Target: a bacterial DUF433 domain-containing protein.

Target sequence: MKTYSEVITISPEIMHGTPVFSGTRVPIQTAIDYFKGGETIDDFLEGFPSVTKEQVLQLLDLLVTNLPVFAA

Starting antibody Fv (H: heavy, L: light, each numbered sequentially; unprefixed residues are the target's): VH: QVQLQESGPGLVKPSQTLSLTCTVSGYSITRVFYWNWIRQHPGKGLEWIGYIYSDGSIDYNPSLKSRVTISRDTSKNQFSLKLSSVTAADTAVYYCARAGYDHFYWGQGTLVTVSS VL: DVVMTQSPLSLPVTLGQPASISCRSSQSLQDEGVPAYLEWFQQRPGQSPRLLIYGGSTRFSGVPDRFSGSGSGTDFTLKISRVEAEDVGVYYCYQDYSTPGTFGQGTKLEIK

Predicted structure:
Amino acid sequence: MKTYSEVITISPEIMHGTPVFSGTRVPIQTAIDYFKGGETIDDFLEGFPSVTKEQVLQLLDLLVTNLPVFAA
Amino acid sequence: QVQLQESGPGLVKPSQTLSLTCTVSGYSITRVFYWNWIRQHPGKGLEWIGYIYSDGSIDYNPSLKSRVTISRDTSKNQFSLKLSSVTAADTAVYYCARAGYDHFYWGQGTLVTVSS
Amino acid sequence: DVVMTQSPLSLPVTLGQPASISCRSSQSLQDEGVPAYLEWFQQRPGQSPRLLIYGGSTRFSGVPDRFSGSGSGTDFTLKISRVEAEDVGVYYCYQDYSTPGTFGQGTKLEIK
Repeated sequence: MKTYSEVITISPEIMHGTPVFSGTRVPIQTAIDYFKGGETIDDFLEGFPSVTKEQVLQLLDLLVTNLPVFAA
Repeated sequence: QVQLQESGPGLVKPSQTLSLTCTVSGYSITRVFYWNWIRQHPGKGLEWIGYIYSDGSIDYNPSLKSRVTISRDTSKNQFSLKLSSVTAADTAVYYCARAGYDHFYWGQGTLVTVSS
Repeated sequence: DVVMTQSPLSLPVTLGQPASISCRSSQSLQDEGVPAYLEWFQQRPGQSPRLLIYGGSTRFSGVPDRFSGSGSGTDFTLKISRVEAEDVGVYYCYQDYSTPGTFGQGTKLEIK
């Protein structure tokens, strides 16, 4: 299982500590804005070629992994 | 492929407003990018003027902020620059550009001369 | 404003020889773990600028591999391993770490 830090890098105080895809300057919020706007993963990747499909899929996996687990 | 084309009057009189339009093809200007204006003075360097972002938010070079307005028309896939109270110092080639962290695409540029 | 200082401002080079252009910023352009907010543009005579290098060292798509960028923090270098006739033009570094984005003065590369 990928950890948060392997997928996302949080920029220090520049630009308000914006999380980016690791190894890039592309904010995670940029991808989220695409998806909220109805754009596909492929549309996002076409617009931001420094991000890989694997990185986006790993981001989505982390969202599920980090959901709270409730005792039954 | 992204294409950007500047248009507007090539000659503007002092004290008037310079008005330019960038027509974008290949992508919608509502996509999450920075839509920039940049100018190049004759025999001098480049100067960033400002951008409009996909959510409609705008930022300007503080040196020009009192005179500059950037706007967009999403129905025509265009964004525009207005620079008021021009002087000879505003003579330059004006470029529009799309930027977004890992790319930077420039328009062809249009010369605007400020002269009586 | 972040001041970007290029050297040299004029760079005559013999065909086939290497060229090196320096860019220094008045403040750091890089956060730890994030590529630098430093771009290199090429402007051939009579043309618009085009992106060569972004993030300090990453070559943009379609740019020949004889171009390379290096450096970090405040000191950056653009290198051309073997200059070709088509490389004539003016080269600019640019930062967008702090608003306003600012350009270096340009380096005019000529074949001597």

All structures and binding effects here are computed, not measured.

## Trial 1

Q: Might the H:V32L, L:Y54R variant be expected to bind more poorly?

A: Yes, poorer binding is expected, and the starting design stays. H:V32 rests against T30, D33 and Y34, while L:Y54 grazes R25 and S50. The variant cannot be placed reliably. Leucine may crowd the site, or arginine may repel R25.

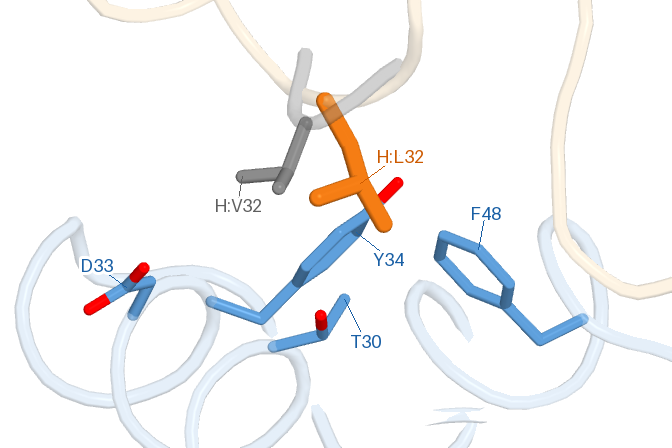
H:V32L overlaid on the earlier pose near T30, D33, Y34 and F48, with the old side chain gray, the new orange and the target blue. In every panel, a dashed line is a polar contact in that particular model; a bond that most other predictions lack is treated as absent in the text.

## Trial 2

Q: What are H:D102E, L:D31G and L:A36S likely to do to binding?

A: Likely diminish it, so they are dropped. H:D102 lies against F48, P49 and S50, hydrogen-bonding to S50's side chain and backbone. L:D31 touches I14, and L:A36 makes a backbone hydrogen bond with R25. The new pose is uncertain, but the longer glutamate may overshoot S50.

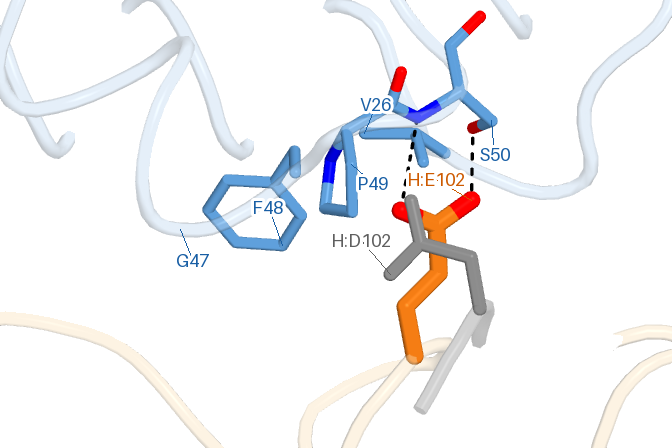
H:D102E near F48, P49 and S50.

## Trial 3

Q: If we make H:G100L, L:Y37N and L:Y97P, do we lose predicted affinity?

A: Yes, it falls, and the starting design remains. H:G100 brushes F48, L:Y37 leans on R25, and L:Y97 makes no lasting contact. No dependable pose emerges. Replacing glycine or adding proline could reshape the loops, and asparagine offers R25 less surface.

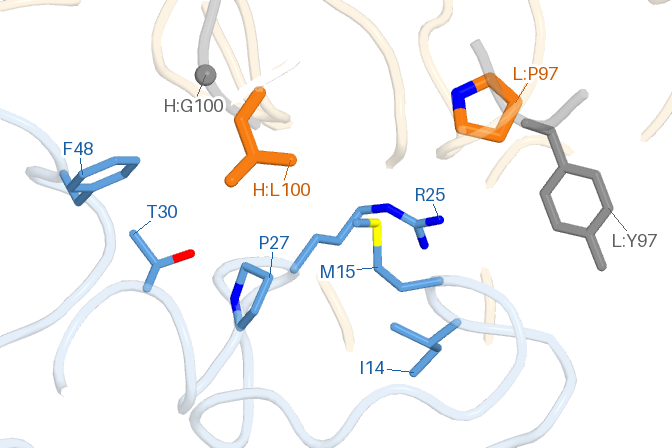
H:G100L and L:Y97P with M15, R25, P27 and F48.

## Trial 4

Q: Might the H:Y101E, H:H103T, L:Y37F variant be expected to bind more poorly?

A: No; it should bind better, and becomes the running best. In CDR-H3, H:E101 keeps the tyrosine's backbone hydrogen bond to R25 and its contact with R25, V26 and P27. Its negative charge may suit the arginine. H:T103 rests on G47, giving up histidine's hydrogen bond there and its contact with F48.

L:F37 touches M15 as well as R25, plausibly a good setting for a nonpolar ring. Elsewhere, H:Y27 moves its hydrogen bond from E46 to Y34. No single substitution can take the credit.

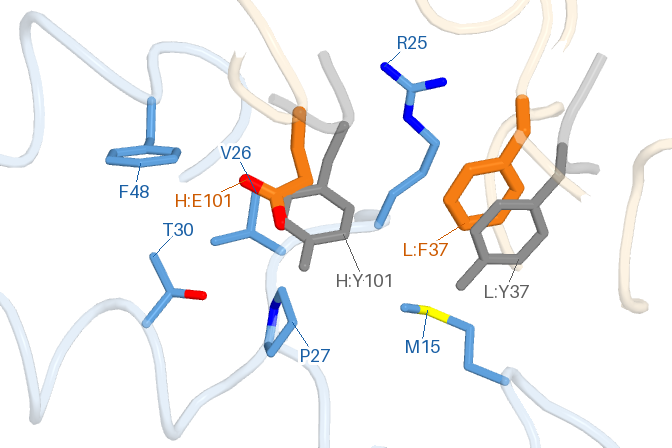
H:Y101E and L:Y37F with M15, R25, V26 and P27.

## Trial 5

Q: What are H:V32G, H:E101Y and L:F37Y likely to do to binding?

A: Likely weaken it, so the running best stands. Two substitutions undo changes beside R25, while glycine removes the side chain touching D33, Y34 and F48. With the pose unresolved, either could be responsible.

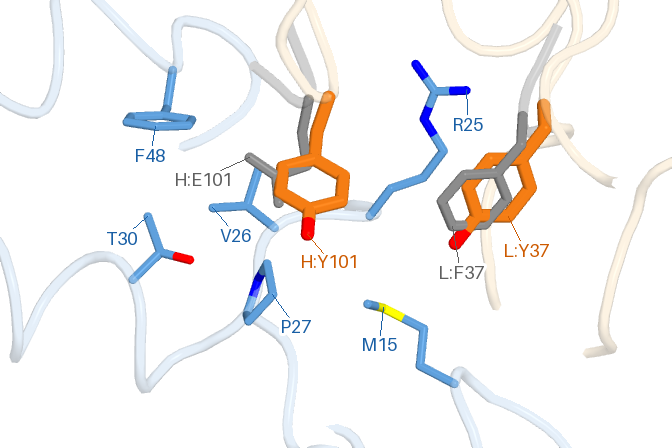
H:E101Y and L:F37Y with M15, R25, V26 and P27.

## Trial 6

Q: If we make H:F33Y, H:S54Y and L:D31Y, do we lose predicted affinity?

A: No, we gain it, and all three carry forward. Where serine had no stable contact, H:Y54 reaches D33 and hydrogen-bonds to it. H:Y33 keeps F48 but leaves G47. L:Y31 lies against I14 and M15, losing aspartate's contact with E13 and hydrogen bond to the M15 backbone. Both the added reach and a ring against nonpolar residues could help.

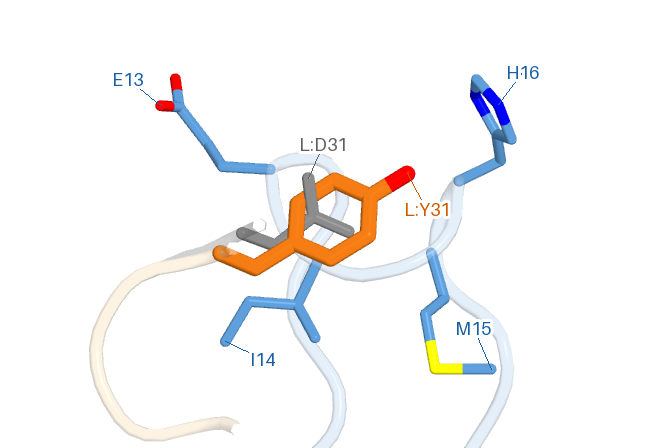
L:D31Y beside E13, I14, M15 and H16.

## Trial 7

Q: Might the H:R31N, L:F37W, L:Y54W variant be expected to bind more poorly?

A: Yes, weaker binding is expected, and the running best is unchanged. Neutral asparagine cannot keep H:R31's salt bridge to E39. Tryptophans add bulk where L:F37 meets M15 and R25, and where L:Y54 skims R25, P49 and S50. Crowding is possible, though the pose is too uncertain to tell.

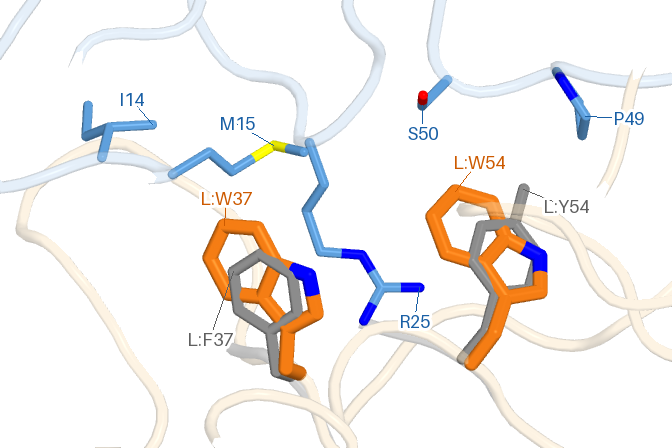
L:F37W and L:Y54W near M15, R25, P49 and S50.

## Trial 8

Q: What's H:D102S likely to do to binding?

A: Likely diminish it sharply, so aspartate stays. This lone substitution removes the carboxylate from the residue that hydrogen-bonds to S50 and lies against F48 and P49. No trustworthy pose remains, suggesting that serine's short, neutral side chain cannot anchor the loop.

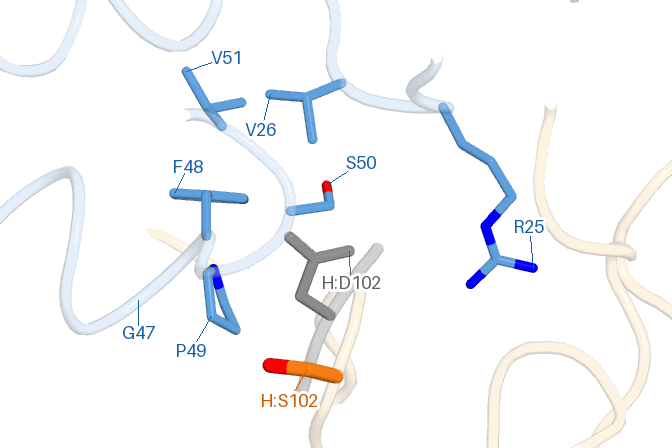
H:D102S near R25, F48, P49 and S50.

## Trial 9

Q: If we make H:V32N, L:V34F and L:Y54N, do we lose predicted affinity?

A: Yes, it falls steeply, and none is kept. H:V32 touches T30, Y34 and F48, L:V34 touches I14 and R25, and L:Y54 sits at the interface's edge. The variant's placement is unclear. Phenylalanine may be too large beside R25, but either asparagine could also contribute.

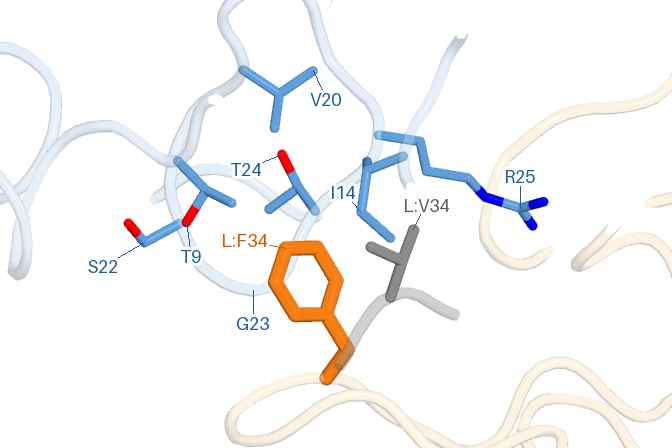
L:V34F near I14, G23, T24 and R25.

## Trial 10

Q: Might the H:R31N, H:D102E variant be expected to bind more poorly?

A: Yes, much poorer binding is expected, so both are discarded. The pair removes the charge that meets E39 and lengthens the side chain that meets S50. No pose is convincing, and disturbing two polar anchors is a plausible cause.

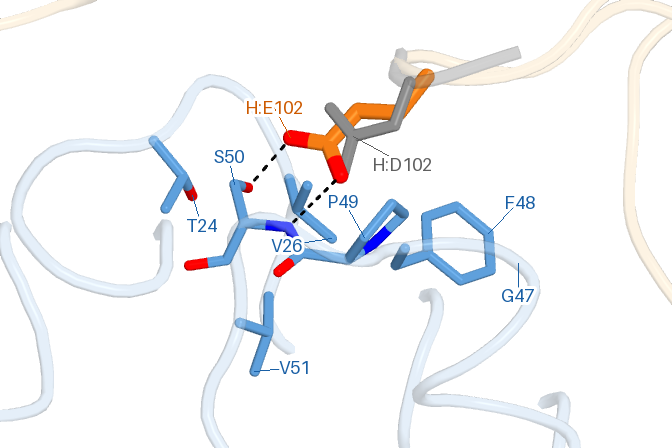
H:D102E beside G47, F48, P49 and S50.

## Trial 11

Q: What are H:Y27F and H:R31K likely to do to binding?

A: Likely enhance it, giving a new running best. In CDR-H1, H:F27 trades a hydrogen bond to Y34 for packing against it, which may suit two aromatic residues. H:K31 preserves the positive charge and the salt bridge to E39. H:T103 also regains contact with G47, while H:V32 loses T30.

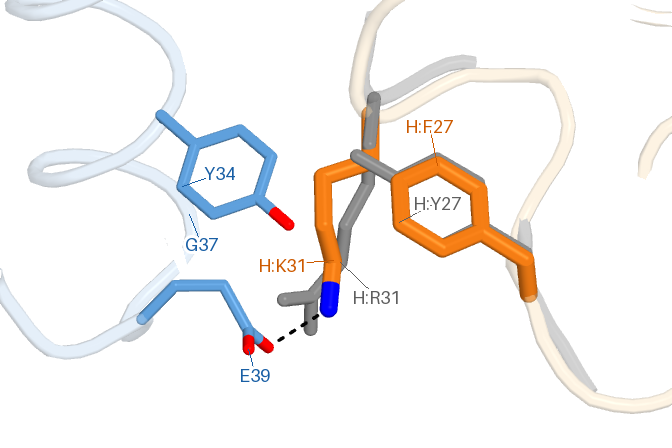
H:R31K and H:Y27F with Y34, G37 and E39.

## Trial 12

Q: If we make H:V32S and L:P100V, do we lose predicted affinity?

A: No, we gain it, and both are retained. H:S32 keeps Y34 but releases F48. Its neighbor H:Y33 now touches and hydrogen-bonds to Y34, perhaps given room by the smaller serine, and L:D96 forms a salt bridge with R25. Neither residue at L:100 makes lasting target contact, so any effect there is probably indirect.

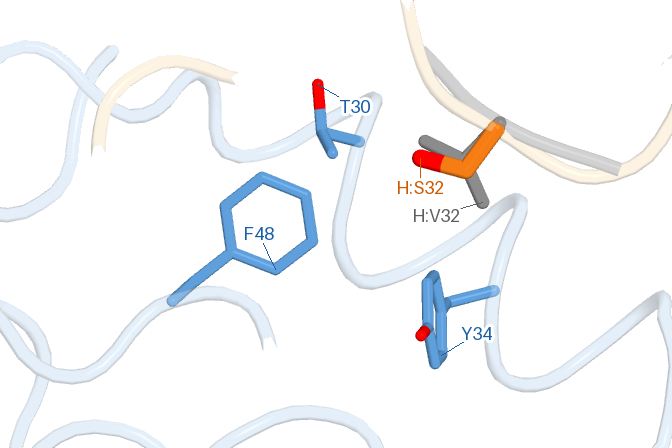
H:V32S near T30, Y34 and F48.

## Trial 13

Q: Might the H:F27W, L:E39D variant be expected to bind more poorly?

A: Yes, poorer binding is expected, and the running best holds. H:W27 leaves Y34 for E39 and D43. H:K31 loses its hydrogen bond to the G37 backbone and switches its salt bridge from E39 to D43. L:D39 still pairs with R25, so the larger ring's rearrangement of CDR-H1 is a possible, unproven cause.

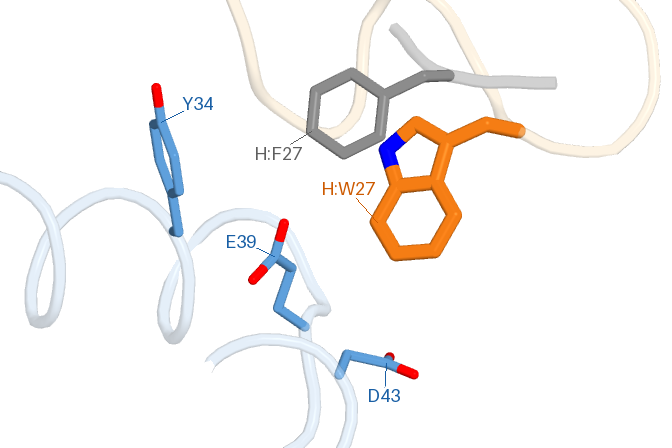
H:F27W with Y34, E39 and D43.

## Trial 14

Q: What are H:K31H, H:Y54M and H:D102N likely to do to binding?

A: Likely reduce it greatly, so all are set aside. Mostly neutral histidine is a poor partner for E39, methionine lacks the hydroxyl that suits D33, and asparagine removes the charge beside S50. Without a reliable pose, these possibilities cannot be separated.

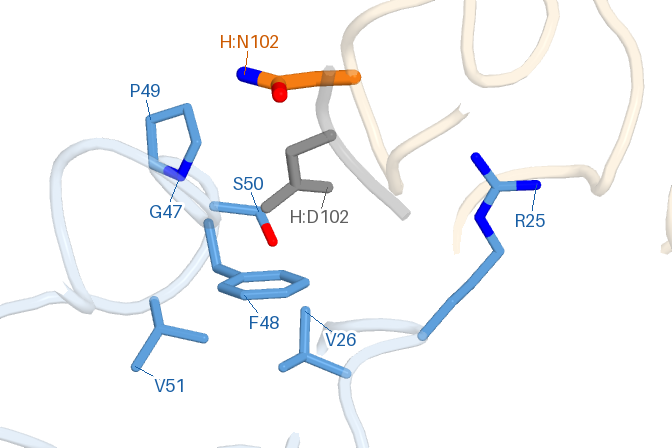
H:D102N near R25, F48, P49 and S50.

## Trial 15

Q: If we make L:G55R, do we lose predicted affinity?

A: Yes, a great deal, so glycine stays. This CDR-L2 residue only brushes R25, yet replacing it alone leaves the pose undetermined. A long, positive side chain may crowd or repel the target's arginine.

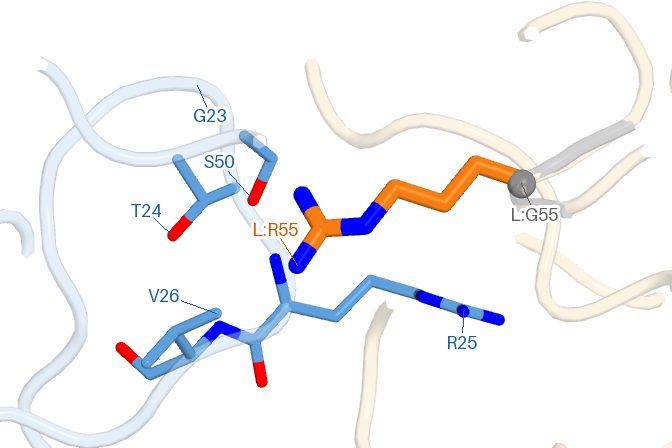
L:G55R overlaid on the earlier pose near T24, R25 and S50.

## Trial 16

Q: Might the L:T58S variant be expected to bind more poorly?

A: No; it should bind better, and becomes the running best. Neither threonine nor serine at this CDR-L2 position holds a contact with the target, so the contacts do not explain the gain.

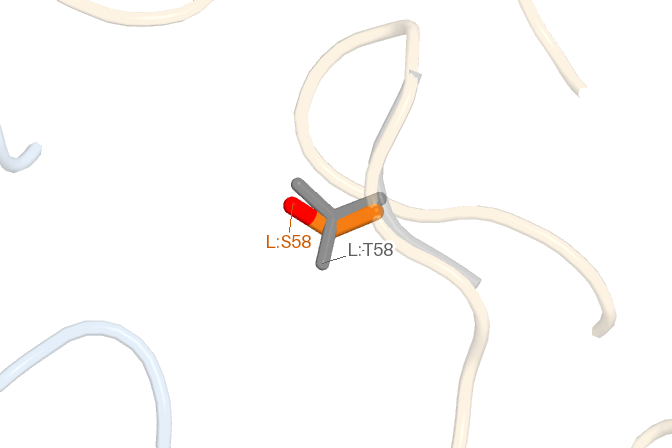
L:T58S, with no target residue close enough to draw.

## Trial 17

Q: What are L:G33N, L:A36V and L:Y54W likely to do to binding?

A: Likely diminish it severely, and none carries forward. L:G33 grazes G23, L:A36 makes a backbone hydrogen bond with R25, and L:Y54 lies near R25, P49 and S50. All three grow and may crowd this region, although no firm pose confirms it.

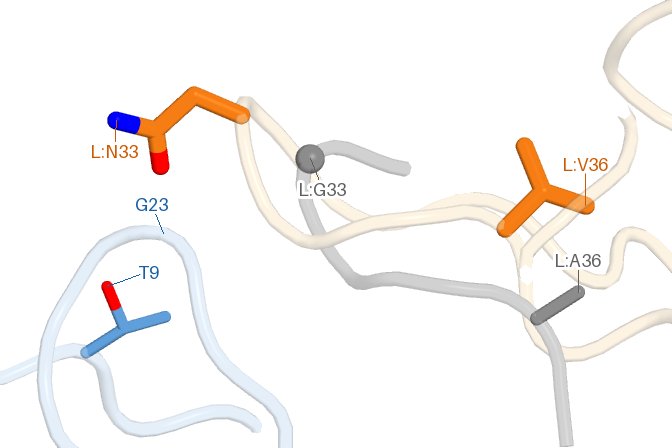
L:G33N and L:A36V near T9 and G23.

## What the predictions favor

The best design comes from trial 16 and is predicted to bind far better than the start, with a confidently modelled interface. It carries Y27F, R31K, V32S, F33Y, S54Y, Y101E and H103T on the heavy chain, and D31Y, Y37F, T58S and P100V on the light.

Final sequence: VH: QVQLQESGPGLVKPSQTLSLTCTVSGFSITKSYYWNWIRQHPGKGLEWIGYIYYDGSIDYNPSLKSRVTISRDTSKNQFSLKLSSVTAADTAVYYCARAGEDTFYWGQGTLVTVSS VL: DVVMTQSPLSLPVTLGQPASISCRSSQSLQYEGVPAFLEWFQQRPGQSPRLLIYGGSSRFSGVPDRFSGSGSGTDFTLKISRVEAEDVGVYYCYQDYSTVGTFGQGTKLEIK

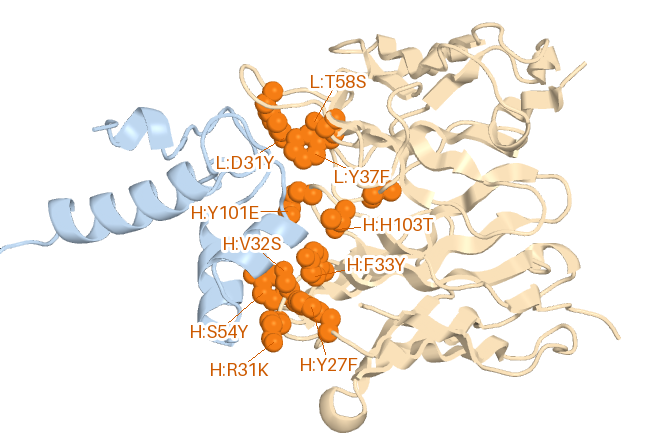
The final complex, with the target pale blue, the binder pale orange and the changed side chains as orange spheres.

The predictions favor surrounding R25 with acids and close packing. L:E39, L:D96 and H:D102 form salt bridges to it, H:E101 and L:A36 make backbone hydrogen bonds, and L:V34, L:P35 and L:F37 lie against it. H:D102 also holds S50, and every variant replacing it is predicted to bind more weakly.

Around the target's helices, the models favor aromatic H:F27 and H:Y33 with a small H:S32 at Y34, a tyrosine at H:54 for D33, and a positive H:31 for E39. Aromatic L:Y31 and L:F37 cover the I14 and M15 patch. Most of these preferences come from grouped substitutions and remain tentative.

The predictions argue most directly against serine at H:102 and arginine at L:55. Less certainly, they discourage neutralizing H:31, placing tryptophan at H:27, and adding bulk to the light chain around R25.